# Shaping a nanobody against muconolactone delta-isomerase

The nanobody covers a patch of bacterial muconolactone delta-isomerase where helices and neighbouring loops present acidic side chains, a lysine and exposed hydrophobic groups.

Target sequence: MEFMVLIKNTYPADGDKDLLASLTKAESARATVLANEGVIKKIWRRPGQKSNVGIWVAADATQLHAAISSLPFFPWLETEIWPLAEHPNDPKRYGEIK

Starting nanobody: QVQLVESGGGLVQAGGTLKLSCAASGSDFSKLIMAWYRQAPGKQRELVASILSFDITDYADSVKGRFTISKDNAENTLYLRMNSLKPEDTAVYYCKAFRNVGKILFEYWGQGTQVTVSS

Predicted structure:
């Protein structure tokens, strides 16, 4: 299944900067592993915000939760999630015989 | 509500080894993110090593390959094993812990332990 996942990082502005640097490094490494496994399909920065939106692939909500909760920043992440279904008017499906 | 007590500091010759301990109490130790900092005379306190969720470790460039951070959850103790010590490693070493409760980030410091490396 594909999910649209919006993630906002609420790490405090006055939080420890050394911990922030370590968490950022670890987050990048974990996200790279998830991308190589096909769990993170694509991710975009939201301009002017400490948030991103992405397409995540998991078999169900439990597996999606396990993947998101494995992120080093998880205690500070706020997420919004929409499960996505196939749409008959998807341009990649345009002209398919029904 | 987390108390941290460092031990294991002392005087050591250059090239020597020390193992620092930080005993923690007052919280679920396995869930703490922990780090070692040091402060040399006249310098700012600096991060030496950190241990994150899933035992992910990170080290300052100046100590990579010489120092090892680890946690013993059964003993509620954080360790720093320091090998190949140099005079520039002379500092007070501090244990730090983070506890996240909801959106509130609590920080706790130990009292520090002195490490002196003589040439």
């Amino acid at each position: 299944m594909e999910f649209m996942v919006l993630i906002k990082n609420t790490y405090p502005a006055d939080g420890d900067k050394d911990l922030l640097a370590s968490l950022t490094k670890a987050e990048s490494a974990r996200a790279t592993v998830l991308a190589n496994e096909g769990v993170i399909k694509k991710i975009w920065r939201r301009p002017g915000q400490k948030s991103n939106v992405g397409i995540w692939v998991a078999a169900d909500a439990t597996q999606l939760h396990a993947a998101i909760s494995s992120l080093p920043f998880f205690p500070w992440l706020e997420t919004e999630i929409w499960p996505l279904a196939e749409h008959p008017n998807d341009p990649k499906r345009y002209g398919e015989i029904k | 509500q987390v108390q941290l007590v460092e031990s294991g500091g002392g005087l050591v010759q250059a090239g020597g080894t020390l193992k620092l301990s930080c005993a923690a109490s007052g919280s679920d130790f396995s869930k703490l993110i922990m780090a070692w900092y040091r402060q040399a005379p006249g310098k700012q306190r600096e991060l030496v090593a950190s241990i994150l969720s899933f035992d992910i470790t990170d080290y300052a460039d100046s100590v990579k390959g010489r120092f090892t951070i680890s946690k013993d959850n059964a003993e509620n103790t954080l360790y720093l094993r320091m090998n190949s010590l140099k005079p520039e490693d002379t500092a007070v070493y501090y244990c730090k812990a983070f506890r996240n409760v909801g959106k509130i980030l609590f920080e706790y410091w130990g009292q520090g332990t002195q490490v002196t490396v003589s040439s």

The structures and binding effects described here, however plausible, are computed rather than measured. Numbering runs sequentially along each chain, not by an antibody scheme, and residues belong to the binder unless marked as the target's. Each design is made from and compared with the baseline, the best design so far.

## Leu52 to Tyr

Leu52, in CDR2, lies against target Ser22 and Leu23. Would Tyr help or hurt the predicted interaction?

Result: Neither, really, and Leu52 stays. Tyr hydrogen-bonds to target Ser22 and the Leu23 backbone, and reaches target Leu19, Ala26 and Pro72. The binder shifts, however, and losses elsewhere, including Tyr37's hold on target Asp18, may cancel the gains.

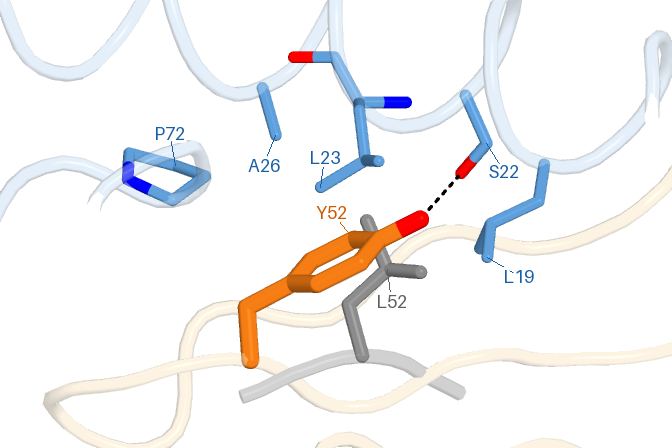
Leu52 to Tyr, with the old side chain gray, the new one orange, and target Leu19, Ser22, Leu23, Ala26 and Pro72 blue. Each close-up shows one of several predicted models, with close polar atoms joined by dashes; only those that persist from model to model count as bonds in the text.

## Asp58 to Pro, Phe98 to Leu and Glu107 to Asp

Asp58, in CDR2, hydrogen-bonds to target Ser22 and forms a salt bridge with target Lys25. In CDR3, Phe98 touches target Asp16 and Leu19, while Glu107 sits near that like-charged aspartate. Is any binding benefit predicted from Pro58, Leu98 and Asp107?

Result: None. The set is a large liability and is dropped. No reliable pose emerges, and the blame cannot be assigned to one mutation.

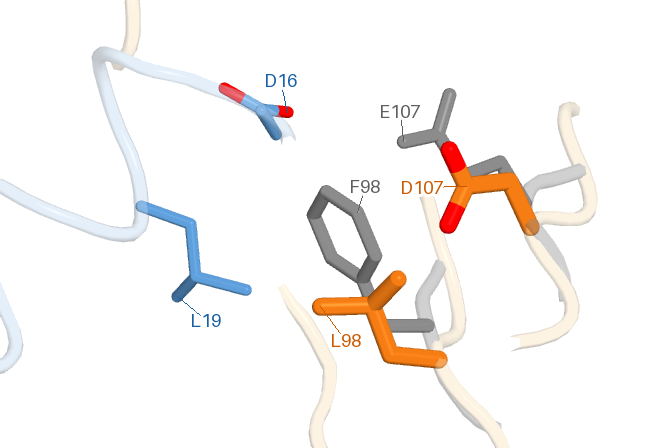
Phe98 to Leu and Glu107 to Asp, with target Asp16 and Leu19.

## Phe54 to Leu

Phe54, in CDR2, rests on target Ser70. Is the Leu variant predicted to bind less well than the baseline?

Result: No, about as well, and the baseline stands. Leu keeps the contact, though Tyr37 loses its hydrogen bond to target Asp18. The ring seems dispensable.

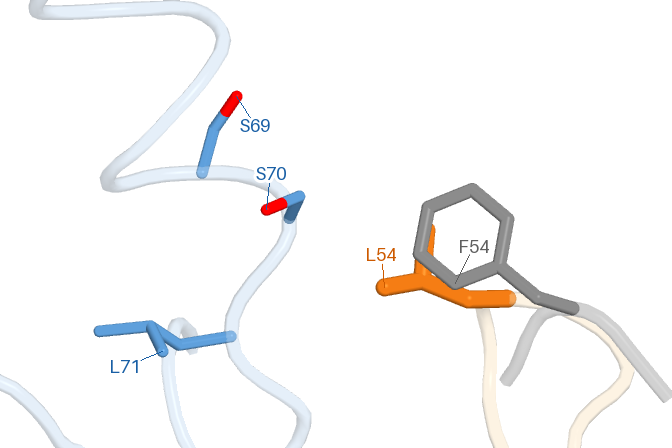
Phe54 to Leu, with target Ser69, Ser70 and Leu71.

## Leu52 to Ser, Ile56 to Leu and Asp58 to Glu

In CDR2, Leu52 touches target Ser22 and Leu23, Ile56 grazes target Ala26 and Pro72, and Asp58 pairs with target Ser22 and Lys25. How should a variant with Ser52, Leu56 and Glu58 rank in predicted binding?

Result: Far below the baseline, which stays. It has no dependable pose, so lost hydrophobic packing at position 52 is only one possible cause.

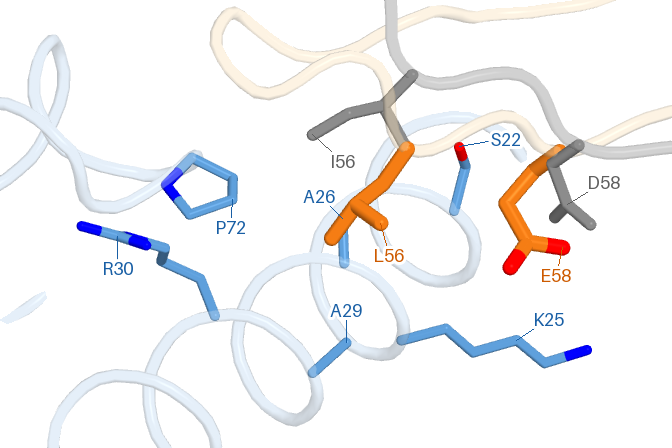
Asp58 to Glu and Ile56 to Leu, with target Ser22, Lys25, Ala26 and Pro72.

## Phe98 to Tyr

Phe98 lies against target Asp16 and Leu19. Can the Tyr variant out-bind the baseline in the model?

Result: Yes, it can, and Tyr98 is carried forward. The ring keeps both contacts while its hydroxyl hydrogen-bonds to target Asp16. That probably explains the gain, even though Tyr37 loses its own bond to the same aspartate.

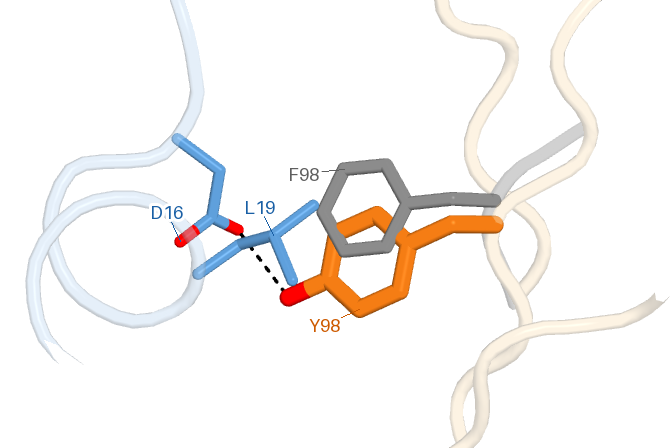
Phe98 to Tyr, with target Asp16 and Leu19.

## Leu52 to Trp

Leu52 meets the target helix at Ser22 and Leu23. What happens to affinity when Trp is introduced?

Result: Predicted affinity falls sharply, and Leu52 stays. No convincing pose is found. Tyr is tolerated in the starting design, so the larger double ring may exceed the available room.

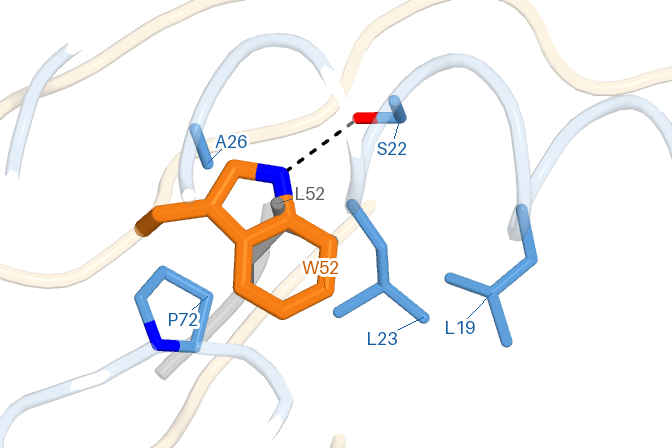
Leu52 to Trp, with target Leu19, Ser22, Leu23, Ala26 and Pro72.

## Ile33 to Val

Ile33, in CDR1, touches target Leu19 in this baseline. Would Val help or hurt the predicted interaction?

Result: Hurt, badly, so Ile33 stays. Val is one carbon smaller and may leave a gap, but there is no trustworthy pose to explain so large an effect.

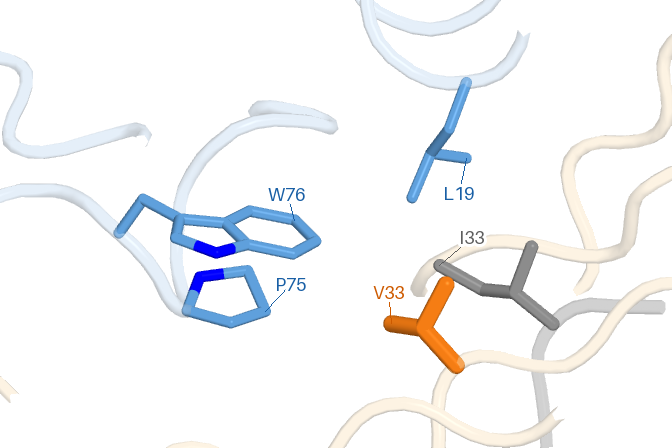
Ile33 to Val, with target Leu19, Pro75 and Trp76.

## Asp58 to Phe

Asp58 makes polar contacts with target Ser22 and Lys25. Is any binding benefit expected from Phe?

Result: None. It is a severe liability, and Asp58 stays. The binder cannot be placed reliably, perhaps because Phe offers neither a charge nor a hydrogen-bonding group.

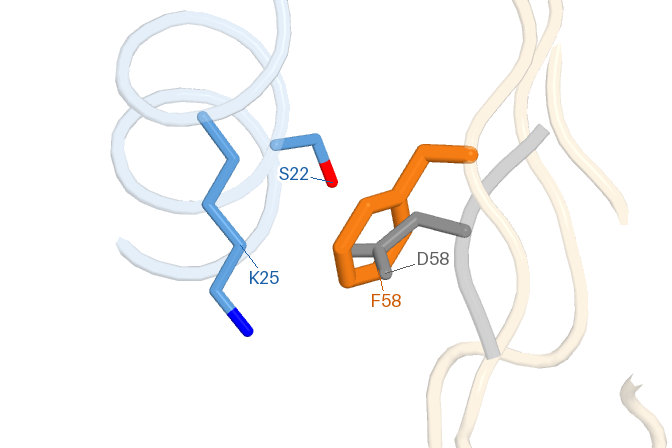
Asp58 to Phe, with target Ser22 and Lys25.

## Tyr98 to Ser

Tyr98 covers target Asp16 and Leu19 and hydrogen-bonds to the former. Is the Ser variant predicted to bind less well than the baseline?

Result: Yes, far less well, so Tyr98 stays. The pose is uncertain, but a hydroxyl seems insufficient without the ring that provides reach and packing.

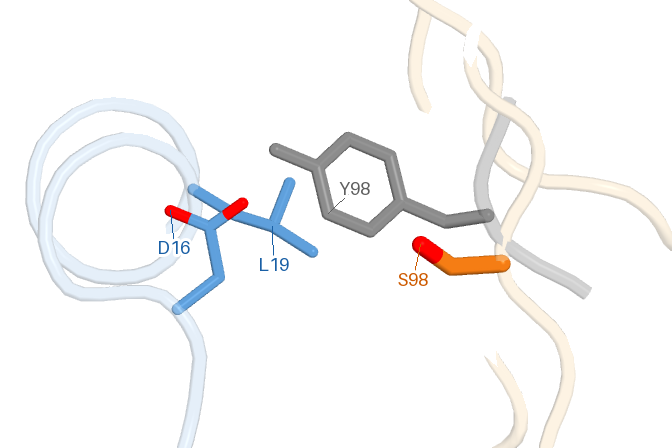
Tyr98 to Ser, with target Asp16 and Leu19.

## Asp58 to Glu

Asp58 links target Ser22 and Lys25. How should the Glu variant rank in predicted binding?

Result: Below the baseline, so Asp58 stays. Glu touches both residues and keeps the salt bridge, but loses the hydrogen bond to target Ser22. Length apparently matters as well as charge.

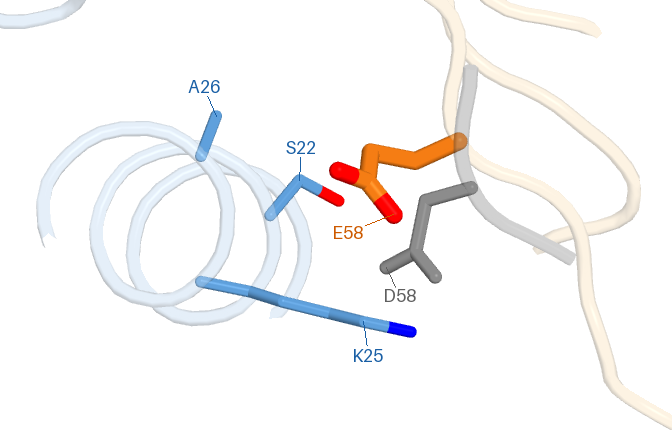
Asp58 to Glu, with target Ser22, Lys25 and Ala26.

## Leu105 to Phe

Leu105, in CDR3, nestles against target Leu19 and Trp76. Can the Phe variant out-bind the baseline in the model?

Result: No, it falls short, and Leu105 stays. Phe keeps target Trp76 but trades target Leu19 for Pro75, while Tyr37's hydrogen bond moves from target Asp18 to Asp16. A branched side chain may fit here better than a flat ring.

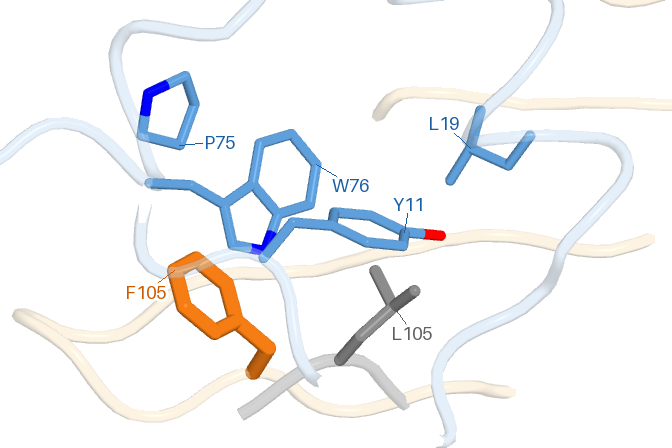
Leu105 to Phe, with target Tyr11, Leu19, Pro75 and Trp76.

## Ser53 to Leu and Phe54 to Leu

In CDR2, Ser53 has no lasting target contact, and Phe54 touches target Ser70. Would Leu at both positions help or hurt the predicted interaction?

Result: Help, and both join the baseline. Leu53 reaches target Pro75, Leu54 keeps target Ser70, and Ile56 moves from target Ala26 to Pro72. Since Leu54 alone is neutral in the starting design, Leu53's hydrophobic contact is the likelier cause.

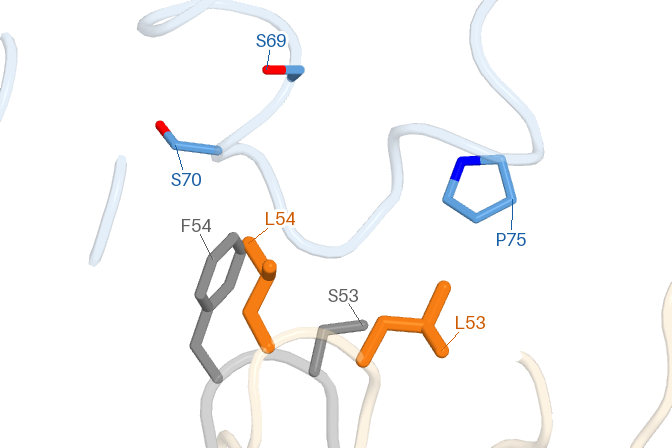
Ser53 to Leu and Phe54 to Leu, with target Ser69, Ser70 and Pro75.

## Leu53 to Val and Ile56 to Leu

Leu53 rests on target Pro75, and Ile56 on target Pro72. Is any binding benefit predicted from Val53 with Leu56?

Result: None. The pair is a major liability and is dropped. Both only graze the target, and the looser packing on its prolines probably outweighs a salt bridge gained between Lys103 and target Glu78.

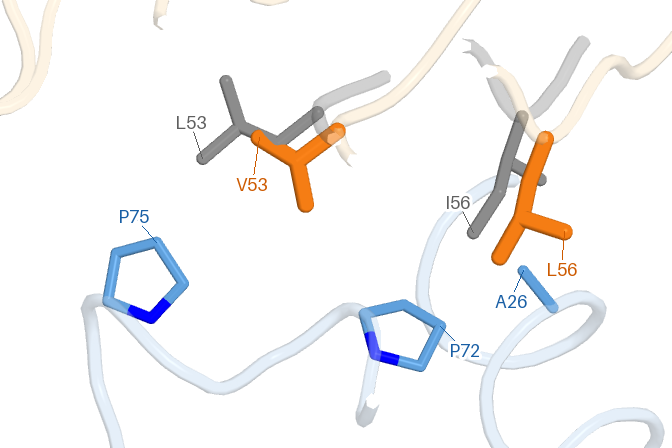
Leu53 to Val and Ile56 to Leu, with target Ala26, Pro72 and Pro75.

## Asn100 to Ala and Ile104 to Arg

In CDR3, Asn100 touches and hydrogen-bonds to target Trp76, while Ile104 has no consistent target partner. Is the variant with Ala100 and Arg104 predicted to bind less well?

Result: No, about as well, and the baseline stands. Ala still touches target Trp76, and Arg finds no steady partner. Ile56 and Asp58 lose some packing. The hydrogen bond from Asn100 appears nonessential.

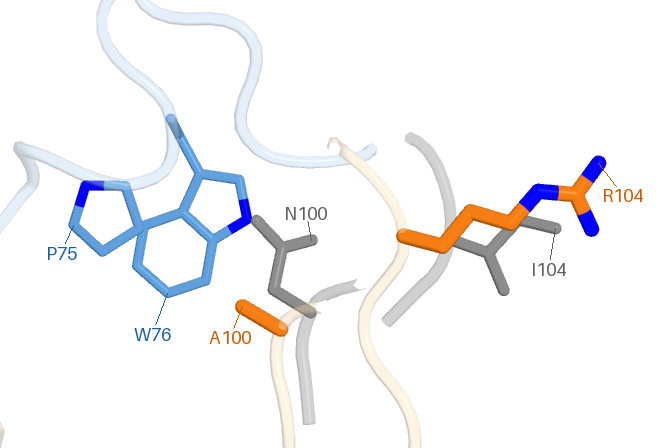
Asn100 to Ala and Ile104 to Arg, with target Pro75 and Trp76.

## Asn100 to Ala, Val101 to Ile and Gly102 to Asn

Asn100 engages target Trp76, while its neighbours Val101 and Gly102 make no stable target contact. How should a variant with Ala100, Ile101 and Asn102 rank in predicted binding?

Result: Above the baseline, and all three are kept. Ala touches target Pro75 and Trp76, while the other two still lack steady contacts. Lys103 now lies against target Trp76, hydrogen-bonds to it through its own backbone, and also bonds to the backbone of target Leu77. Ile56 loses target Pro72, and Asp58 loses target Ser22. The CDR3 loop may sit better, but no single mutation can be credited.

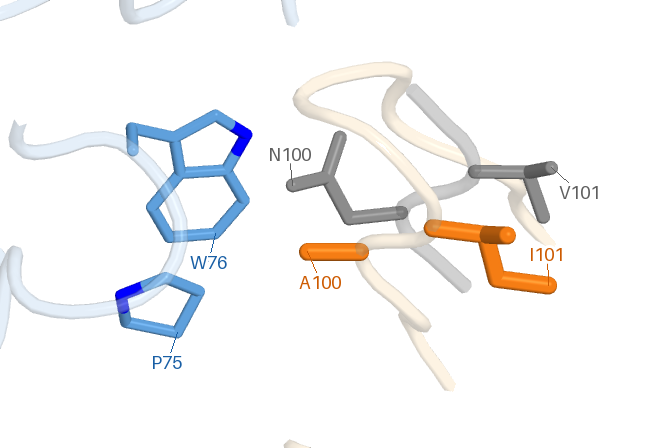
Asn100 to Ala and Val101 to Ile, with target Pro75 and Trp76.

## Leu52 to Pro

Leu52 still touches target Ser22 and Leu23. What happens to affinity when Pro is introduced?

Result: Predicted affinity falls steeply, and Leu52 stays. Pro touches target Ser22 and Ala26, Leu53 slips from target Pro75 to Pro72, and Leu54 leaves target Ser70. Lys103 trades its backbone bond to target Trp76 for a salt bridge with target Glu78. Proline's rigid backbone probably distorts CDR2.

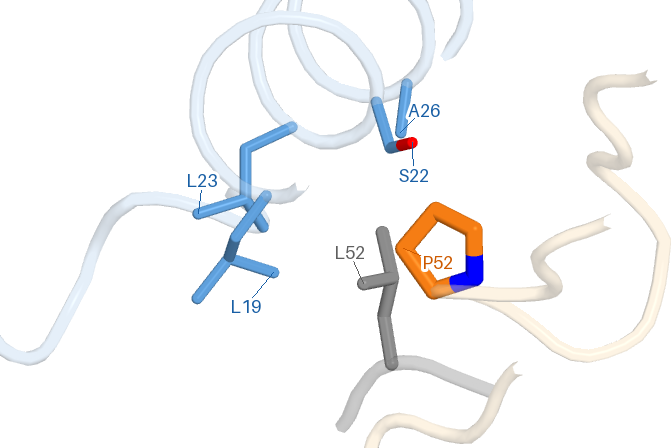
Leu52 to Pro, with target Leu19, Ser22, Leu23 and Ala26.

## The final design

The best design overall is predicted to bind far better than the start, with a confidently modelled interface. It carries Ser53 to Leu, Phe54 to Leu, Phe98 to Tyr, Asn100 to Ala, Val101 to Ile and Gly102 to Asn.

Final sequence: QVQLVESGGGLVQAGGTLKLSCAASGSDFSKLIMAWYRQAPGKQRELVASILLLDITDYADSVKGRFTISKDNAENTLYLRMNSLKPEDTAVYYCKAYRAINKILFEYWGQGTQVTVSS

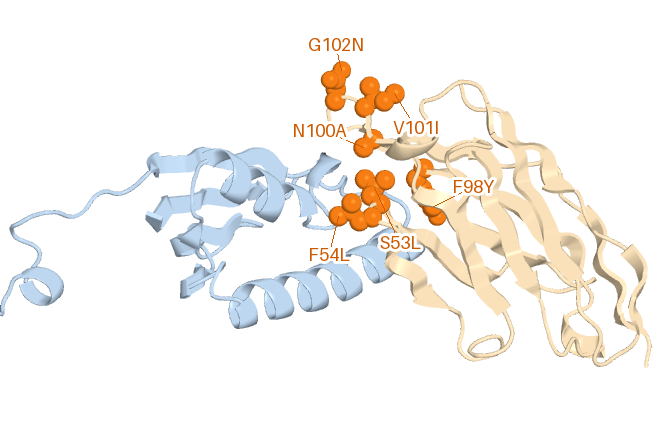
The final complex, with the target pale blue, the binder pale orange and the mutated side chains as orange spheres.

## What this target wants from a binder

The predictions favor closely sized aliphatic side chains: Ile33 and Leu105 against target Leu19 and Trp76, Leu52 against target Ser22 and Leu23, and Leu53 on target Pro75. Position 54 accepts Leu or Phe. Ala100, Ile101 and Asn102 are favored as a group, with Lys103 hydrogen-bonding to target Trp76 and Leu77.

For the target's charges, the predictions favor polar partners of suitable reach: Tyr98 and Lys96 at target Asp16, framework Tyr37 at target Asp18, and the short acid Asp58 at target Lys25.

They argue against Val at 33, Trp or Pro at 52, Val53 with Leu56, Phe or Glu at 58, Ser at 98 and Phe at 105. On this surface, even a chemically conservative mutation can weaken predicted binding.